An arginine, set between glycines in a cysteine-rich loop, marks this site on a Post-SET domain-containing protein from Alphaproteobacteria. Beside it lies a helix rich in nonpolar side chains.

The target: MLYSSHRLVSRAGWRWPHFRPDELACRCGGRGCRGAYWHDAEFLDALEALRKEMGRPLRINSGHRCAIWNVVVGGVPNSQRRRIAVDIAFGKHDRRAMVAAAERLGFTGIAKSFLHLDRRETPARWTYPGAEDLS

The starting design, a 66-residue minibinder with three helices: GSFFKSPSGRKRFVAIYELFKDFVEEKKRKGRTPTNVDALYEYVKKRGYDATAEELEAVAEKYQEQ

Computed backbone of the complex, before any changes:
Amino acid sequence: MLYSSHRLVSRAGWRWPHFRPDELACRCGGRGCRGAYWHDAEFLDALEALRKEMGRPLRINSGHRCAIWNVVVGGVPNSQRRRIAVDIAFGKHDRRAMVAAAERLGFTGIAKSFLHLDRRETPARWTYPGAEDLS
Amino acid sequence: GSFFKSPSGRKRFVAIYELFKDFVEEKKRKGRTPTNVDALYEYVKKRGYDATAEELEAVAEKYQEQ
Repeated sequence: MLYSSHRLVSRAGWRWPHFRPDELACRCGGRGCRGAYWHDAEFLDALEALRKEMGRPLRINSGHRCAIWNVVVGGVPNSQRRRIAVDIAFGKHDRRAMVAAAERLGFTGIAKSFLHLDRRETPARWTYPGAEDLS
Repeated sequence: GSFFKSPSGRKRFVAIYELFKDFVEEKKRKGRTPTNVDALYEYVKKRGYDATAEELEAVAEKYQEQ
């Protein structure tokens, strides 16, 4: 379910202790949307399981993006705007271990540049254009 | 927004769309990512249009279809 703002999310039924709606919401600063947030319990179950398996905090670099923000930051149309997805910093995590854990936990769309994760119907693996050129 | 339903609304859409496109493509060439969208609103306003969030959302959707 897409909330027009993460502030509308009831915390009474919230079962994901390592995440908050606000960190998964659009970061346009309020001029593109009002902090829109895409709520999906199955996605959050997988993300919570990944956090528990990795044993360290997952730093969310990007969650949902509204249309204006997605274009401004150079995002692709079929990513954080049109499906449940997250970009996570690798930080101090072992990159191979984190990708392998994500695969086992049901993330089917995986980009390894700064770790994009989604649960698309047809599995996909890719590197963002330009990220390969930057490594 | 219903601004697609009138000739003046379509003309306004095209004008805002071209300004939006110019802003986004210039940012890409210079490699700058804004921290929010205020600069976009100011860019368009300086060029004659007090765009609403709905109008900029519509042009952003159109831009991404390209």

All structures here, and the effect of every replacement, are computed rather than measured. Each variant is compared with the parent sequence, the best design up to that point.

Problem. Tyr41, on the binder's second helix, lies against the target's Arg31 and hydrogen-bonds to its backbone. What does Y41H do?

Solution. It ranks worse, and no reliable binding mode emerges. The smaller, more polar histidine ring may cover the arginine less well.

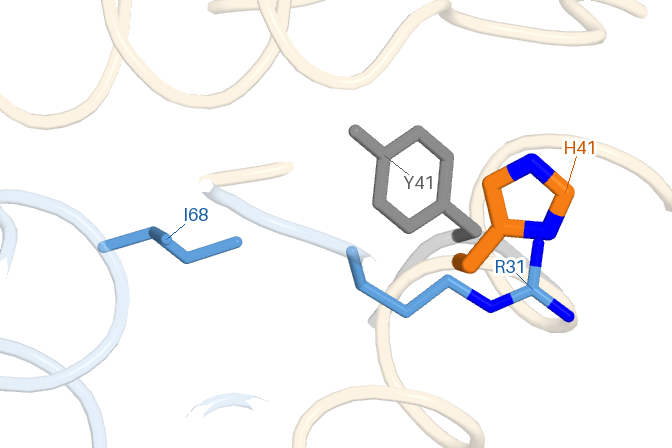
Y41H beside target Arg31 and Ile68, with the old side chain gray, the new one orange and the target's residues blue. Dashes in these pictures mark polar contacts in a single prediction; a bond that most other predictions lack is treated as absent in the text.

Problem. Gln64, on the binder's third helix, hydrogen-bonds to target Asn70 and touches Val71 and Pro77. How does Q64F fare?

Solution. It is computed to be unfavorable, leaving the binder's placement uncertain. A rigid, nonpolar ring may fit poorly in this partly polar spot.

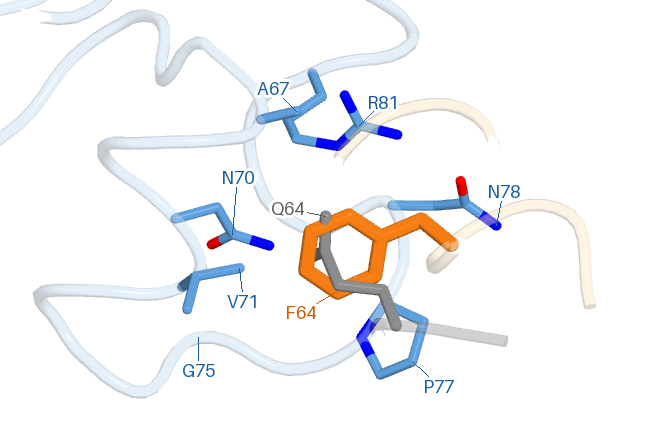
Q64F with target Asn70, Val71 and Pro77.

Problem. The binder's Asp38, in the second helix, forms a salt bridge with target Arg31. What follows from D38Y?

Solution. The replacement is predicted to impair binding, and the complex cannot be modelled with confidence. Losing the negative charge that pairs with the arginine is the likely cause.

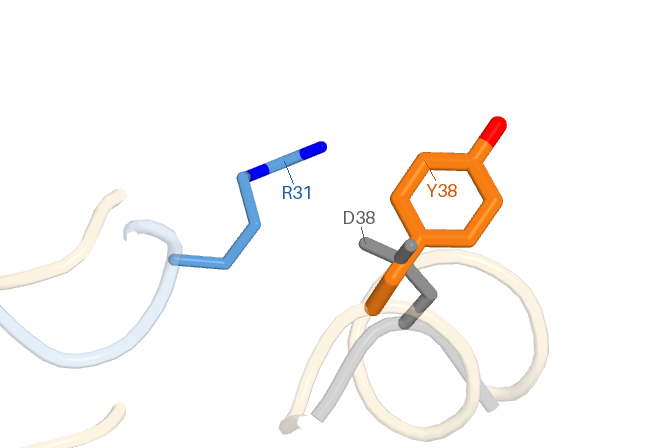
D38Y next to target Arg31.

Problem. Ala53, in the binder's third helix, only grazes target Arg31 and Ile68. How does A53V compare?

Solution. It ranks better and becomes the parent sequence. Valine rests against target Gly32, probably filling space that alanine leaves open beside a residue with no side chain.

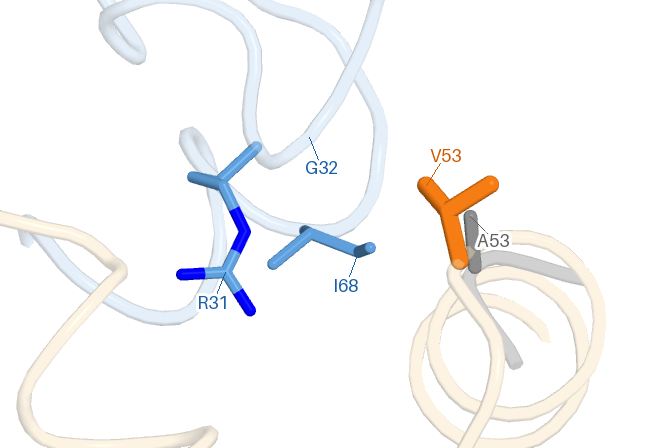
A53V among target Arg31, Gly32 and Ile68.

Problem. The binder's Ala60, in the third helix, nestles against target Ala67 and Ile68. What is the effect of A60G?

Solution. It is predicted to be strongly deleterious, with no dependable docking. Glycine probably leaves a gap at a close contact and may also loosen the helix.

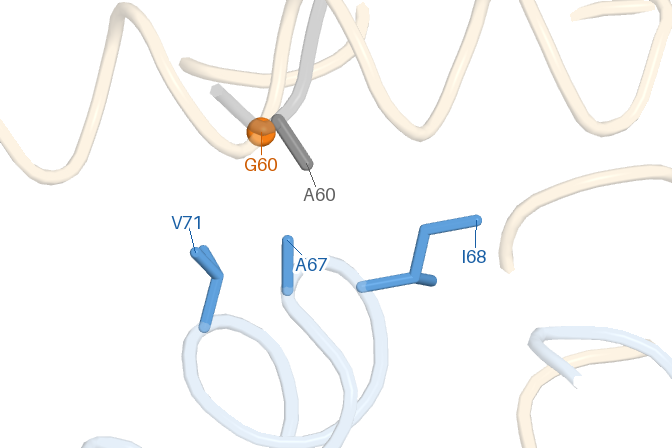
A60G facing target Ala67, Ile68 and Val71.

Problem. In the current parent sequence, Gln64 hydrogen-bonds to target Asn70 and touches Val71. What about Q64Y?

Solution. This variant ranks far worse, and its position on the target is unresolved. A hydroxyl does not rescue the ring, suggesting that shape or bulk is the trouble.

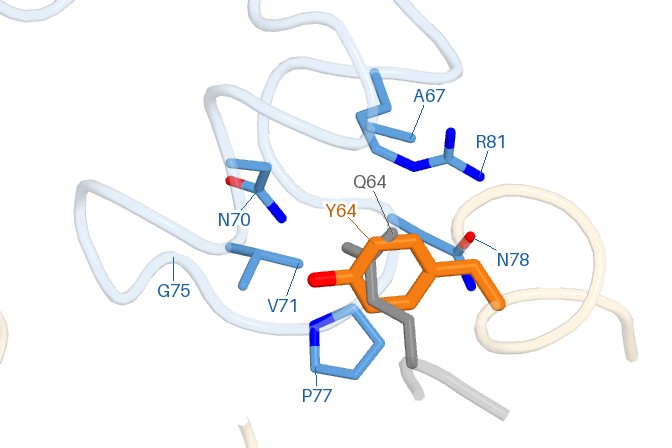
Q64Y near target Asn70, Val71 and Pro77.

Problem. The binder's Tyr41 covers target Arg31 and bonds to its backbone. What happens with Y41E?

Solution. It is expected to hurt badly, and no trustworthy complex results. Glutamate could in principle pair with arginine, but charge apparently cannot substitute for a broad ring here.

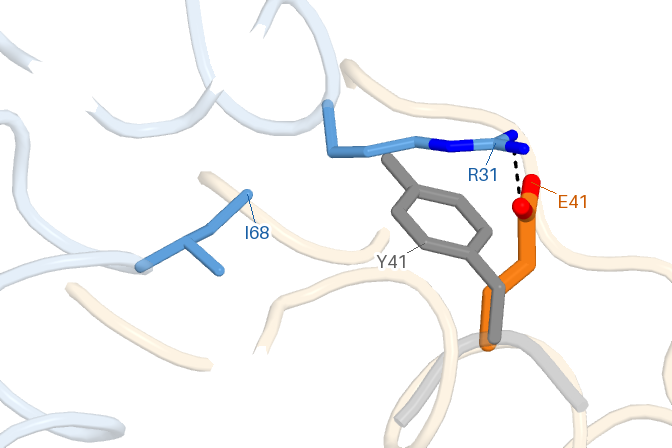
Y41E with target Arg31 and Ile68.

Problem. Leu40, in the binder's second helix, makes only glancing contact with target Ile68 and Val72. How does L40D rank?

Solution. It ranks much worse and yields no convincing pose. Aspartate likely puts a charge in nonpolar surroundings, and it may disturb the binder's own core.

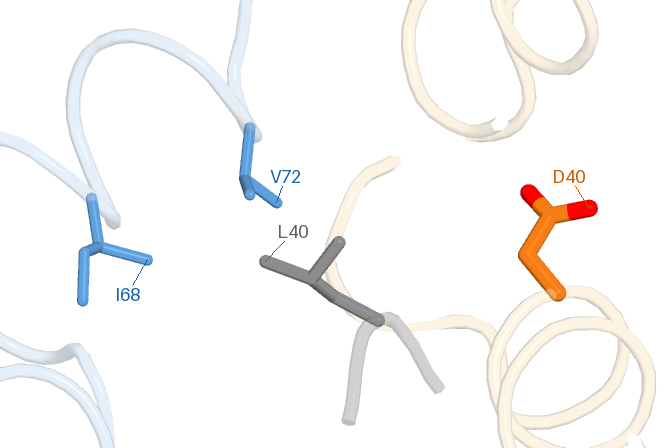
L40D, laid onto the earlier design's pose, near target Ile68 and Val72.

Problem. Phe20, on the binder's first helix, leans on target Val71. What does F20R change?

Solution. It is computed to be unfavorable, although arginine still reaches Val71. The binder's Val37 and Leu40 gain contact with target Val72, and its Tyr63 bonds to the backbone of target Gly75. However, the binder's Val53 leaves target Gly32, its Gln64 leaves Val71, and its Glu61 loses a salt bridge to target Arg82. A charged side chain may suit the valine poorly and shift the whole fit.

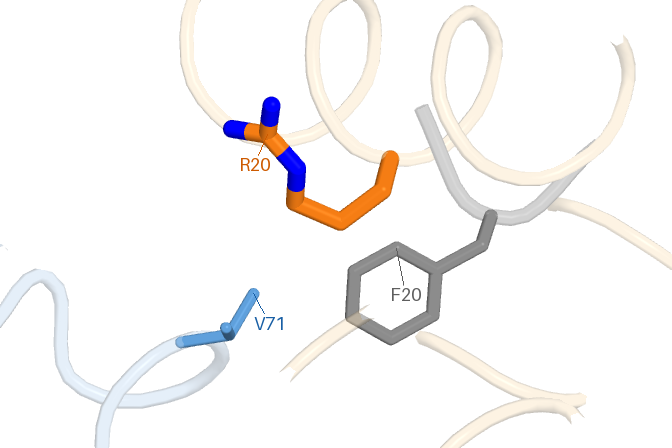
F20R against target Val71.

Problem. The binder's Gln64 meets target Asn70 through a hydrogen bond and also contacts Val71. How does Q64R do?

Solution. It is predicted to impair binding severely, with no clear docked arrangement. Like both rings, arginine is larger than glutamine, so crowding could explain all these results. Repulsion from the nearby target Arg81 may contribute.

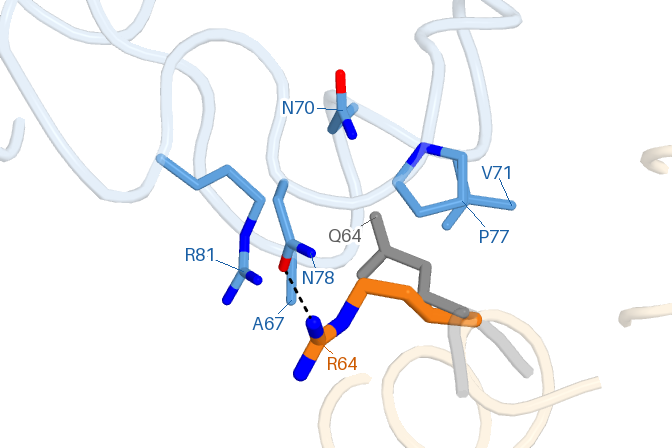
Q64R near target Asn70, Val71 and Arg81.

Problem. Leu56, in the binder's third helix, sits against target Ile68. What comes of L56A?

Solution. It is predicted to be neutral, so leucine stays. Alanine still touches Ile68. The binder's Val37 and Leu40 pick up target Val72 while its Val53 loses target Gly32, changes that may offset each other.

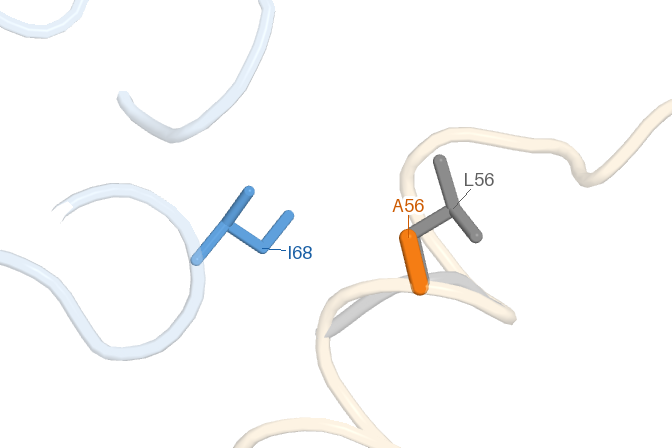
L56A beside target Ile68.

Problem. The binder's Glu57, also in the third helix, lies along target Ile68. How does E57T compare?

Solution. It is expected to help and joins A53V in the parent sequence. Threonine merely brushes target Gly32, Ala67 and Ile68, and the binder's Glu61 loses its salt bridge to target Arg82. The contacts do not explain the gain, though removing a charge beside isoleucine may matter.

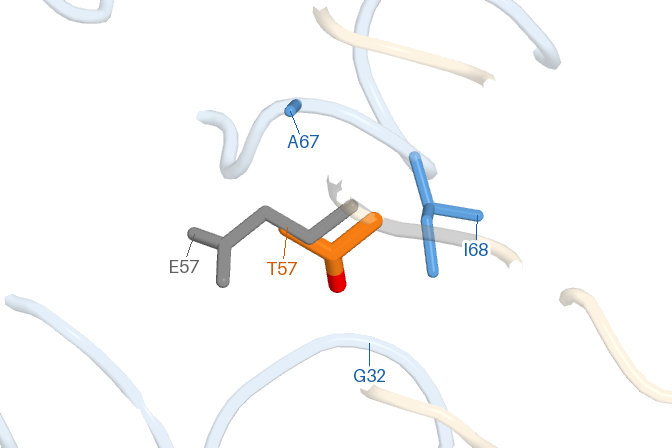
E57T with target Gly32, Ala67 and Ile68.

Problem. The binder's Ala60 fits against target Ala67 and Ile68. What does A60S do?

Solution. It ranks about the same and is not kept. Serine preserves both contacts, and the binder's Gln64 gains a hydrogen bond to the backbone of Ala67. Given the glycine result, a small side chain seems necessary, with slight polarity tolerated.

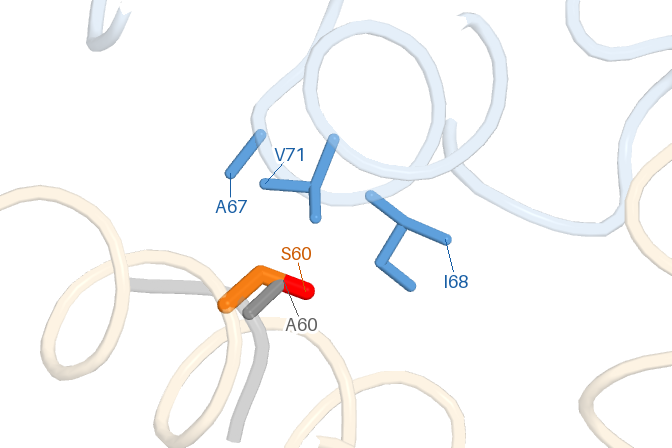
A60S opposite target Ala67, Ile68 and Val71.

Problem. The binder's Tyr41 offers target Arg31 both a ring and a hydrogen bond. What is the outcome of Y41F?

Solution. The replacement is computed to be neutral, and tyrosine remains. Phenylalanine keeps the packing without that bond, while the binder's Val37 gains a backbone hydrogen bond with target Cys28. Together with histidine and glutamate, this suggests that the six-membered ring matters more than the hydroxyl.

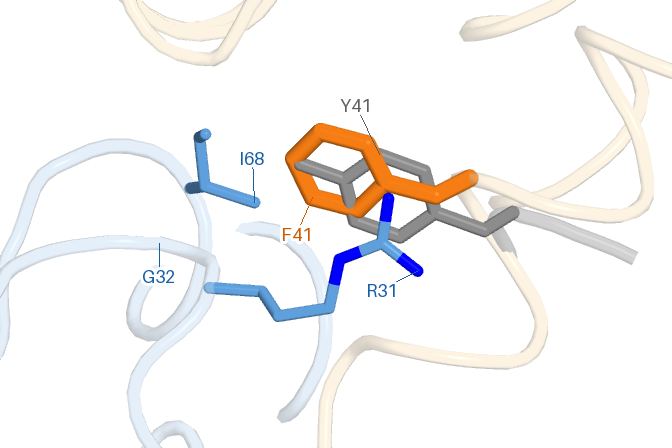
Y41F near target Arg31, Gly32 and Ile68.

Problem. Thr35, in the loop before the binder's second helix, lightly touches target Trp69. How does T35K fare?

Solution. It is predicted to be beneficial and enters the parent sequence. Lysine only skims target Arg27 and Trp69, and the backbone bond between binder Val37 and target Cys28 appears. That bond also forms in the neutral Y41F variant, so the reason for the gain is unclear.

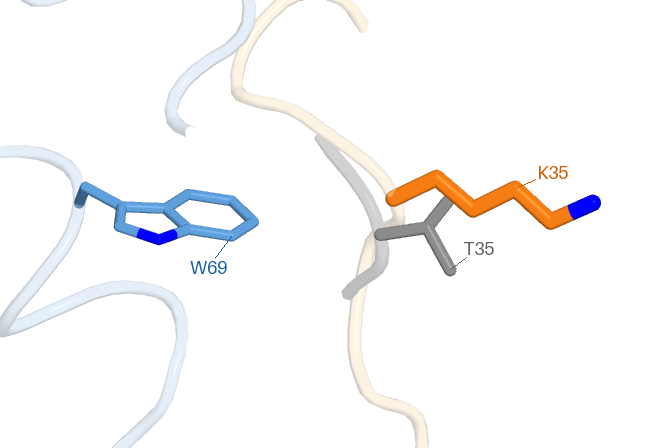
T35K beside target Trp69.

Problem. Glu42, in the binder's second helix, has marginal contact with target Arg31. What follows from E42W?

Solution. It ranks worse. Tryptophan finds no lasting partner on the target, and the binder's Val37 loses its packing against target Cys28. The replacement may sacrifice a helpful negative charge near the arginine.

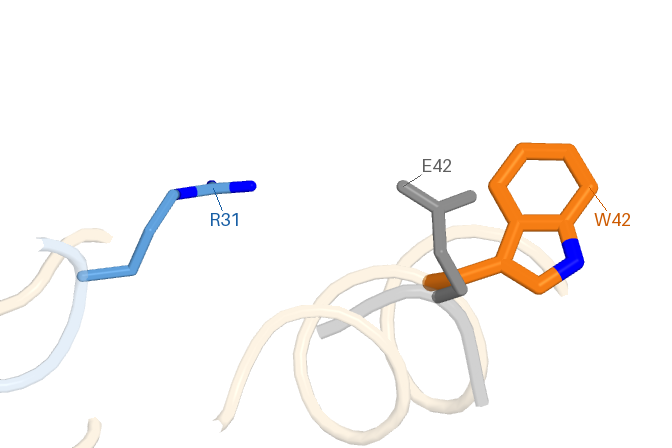
E42W near target Arg31.

Problem. Tyr43, in the binder's second helix, has no persistent contact with the target. What is the effect of Y43F?

Solution. It is predicted to be neutral and is not adopted. Phenylalanine also stays clear of the target, although the binder's Phe23 now meets target Val72. The hydroxyl seems to matter little here.

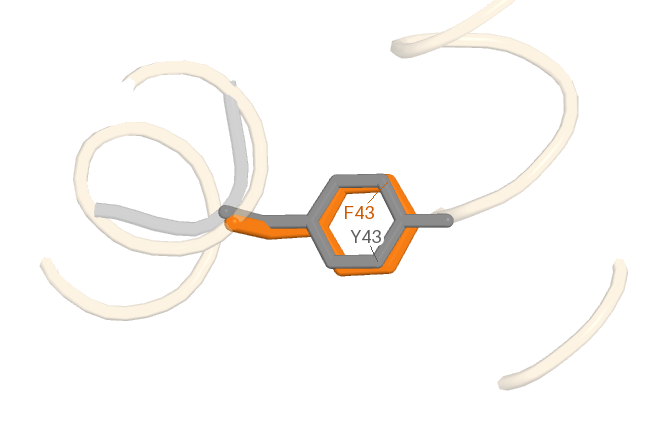
Y43F, with no target residue close enough to be drawn.

The best design carries T35K/A53V/E57T. It ranks far better than the starting design, and its interface is predicted with confidence.

Its sequence: GSFFKSPSGRKRFVAIYELFKDFVEEKKRKGRTPKNVDALYEYVKKRGYDATVEELTAVAEKYQEQ

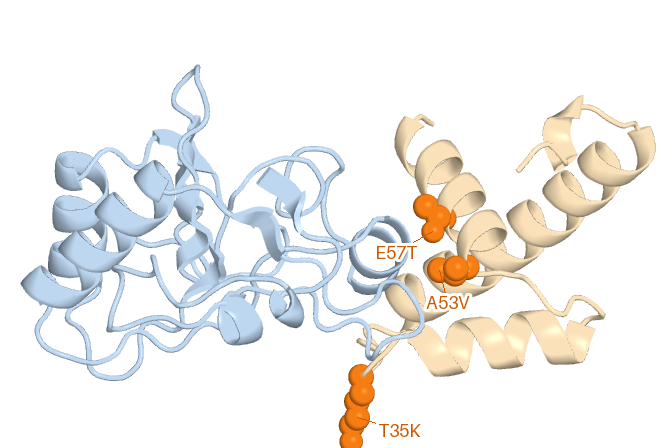
The final complex, with the target pale blue, the binder pale orange and the side chains that differ from the start as orange spheres.

The predictions favor a binder that surrounds target Arg31 with a six-membered aromatic ring at position 41, an aspartate at 38 and the nonpolar Val37, which also meets target Cys28, Ile68 and Trp69. Valine at binder position 53 suits the neighboring target Gly32.

Along the target's helix, they favor mostly nonpolar contacts: alanine or serine at binder position 60 against Ala67 and Ile68, leucine or alanine at 56 against Ile68, and Phe20, Val24 and Tyr63 around Val71. The binder's Pro34 covers target Val72, and its Glu61 pairs with target Arg81. Glutamine is preferred at 64, although the final model shows it touching target Val71 and Pro77 without the bond to Asn70. Lysine at 35 and threonine at 57 are favored despite their light contacts.

The predictions argue against bulkier residues at binder position 64, glycine at 60, histidine or glutamate at 41, arginine at 20, aspartate at 40, and trading the acids at 38 and 42 for large aromatics.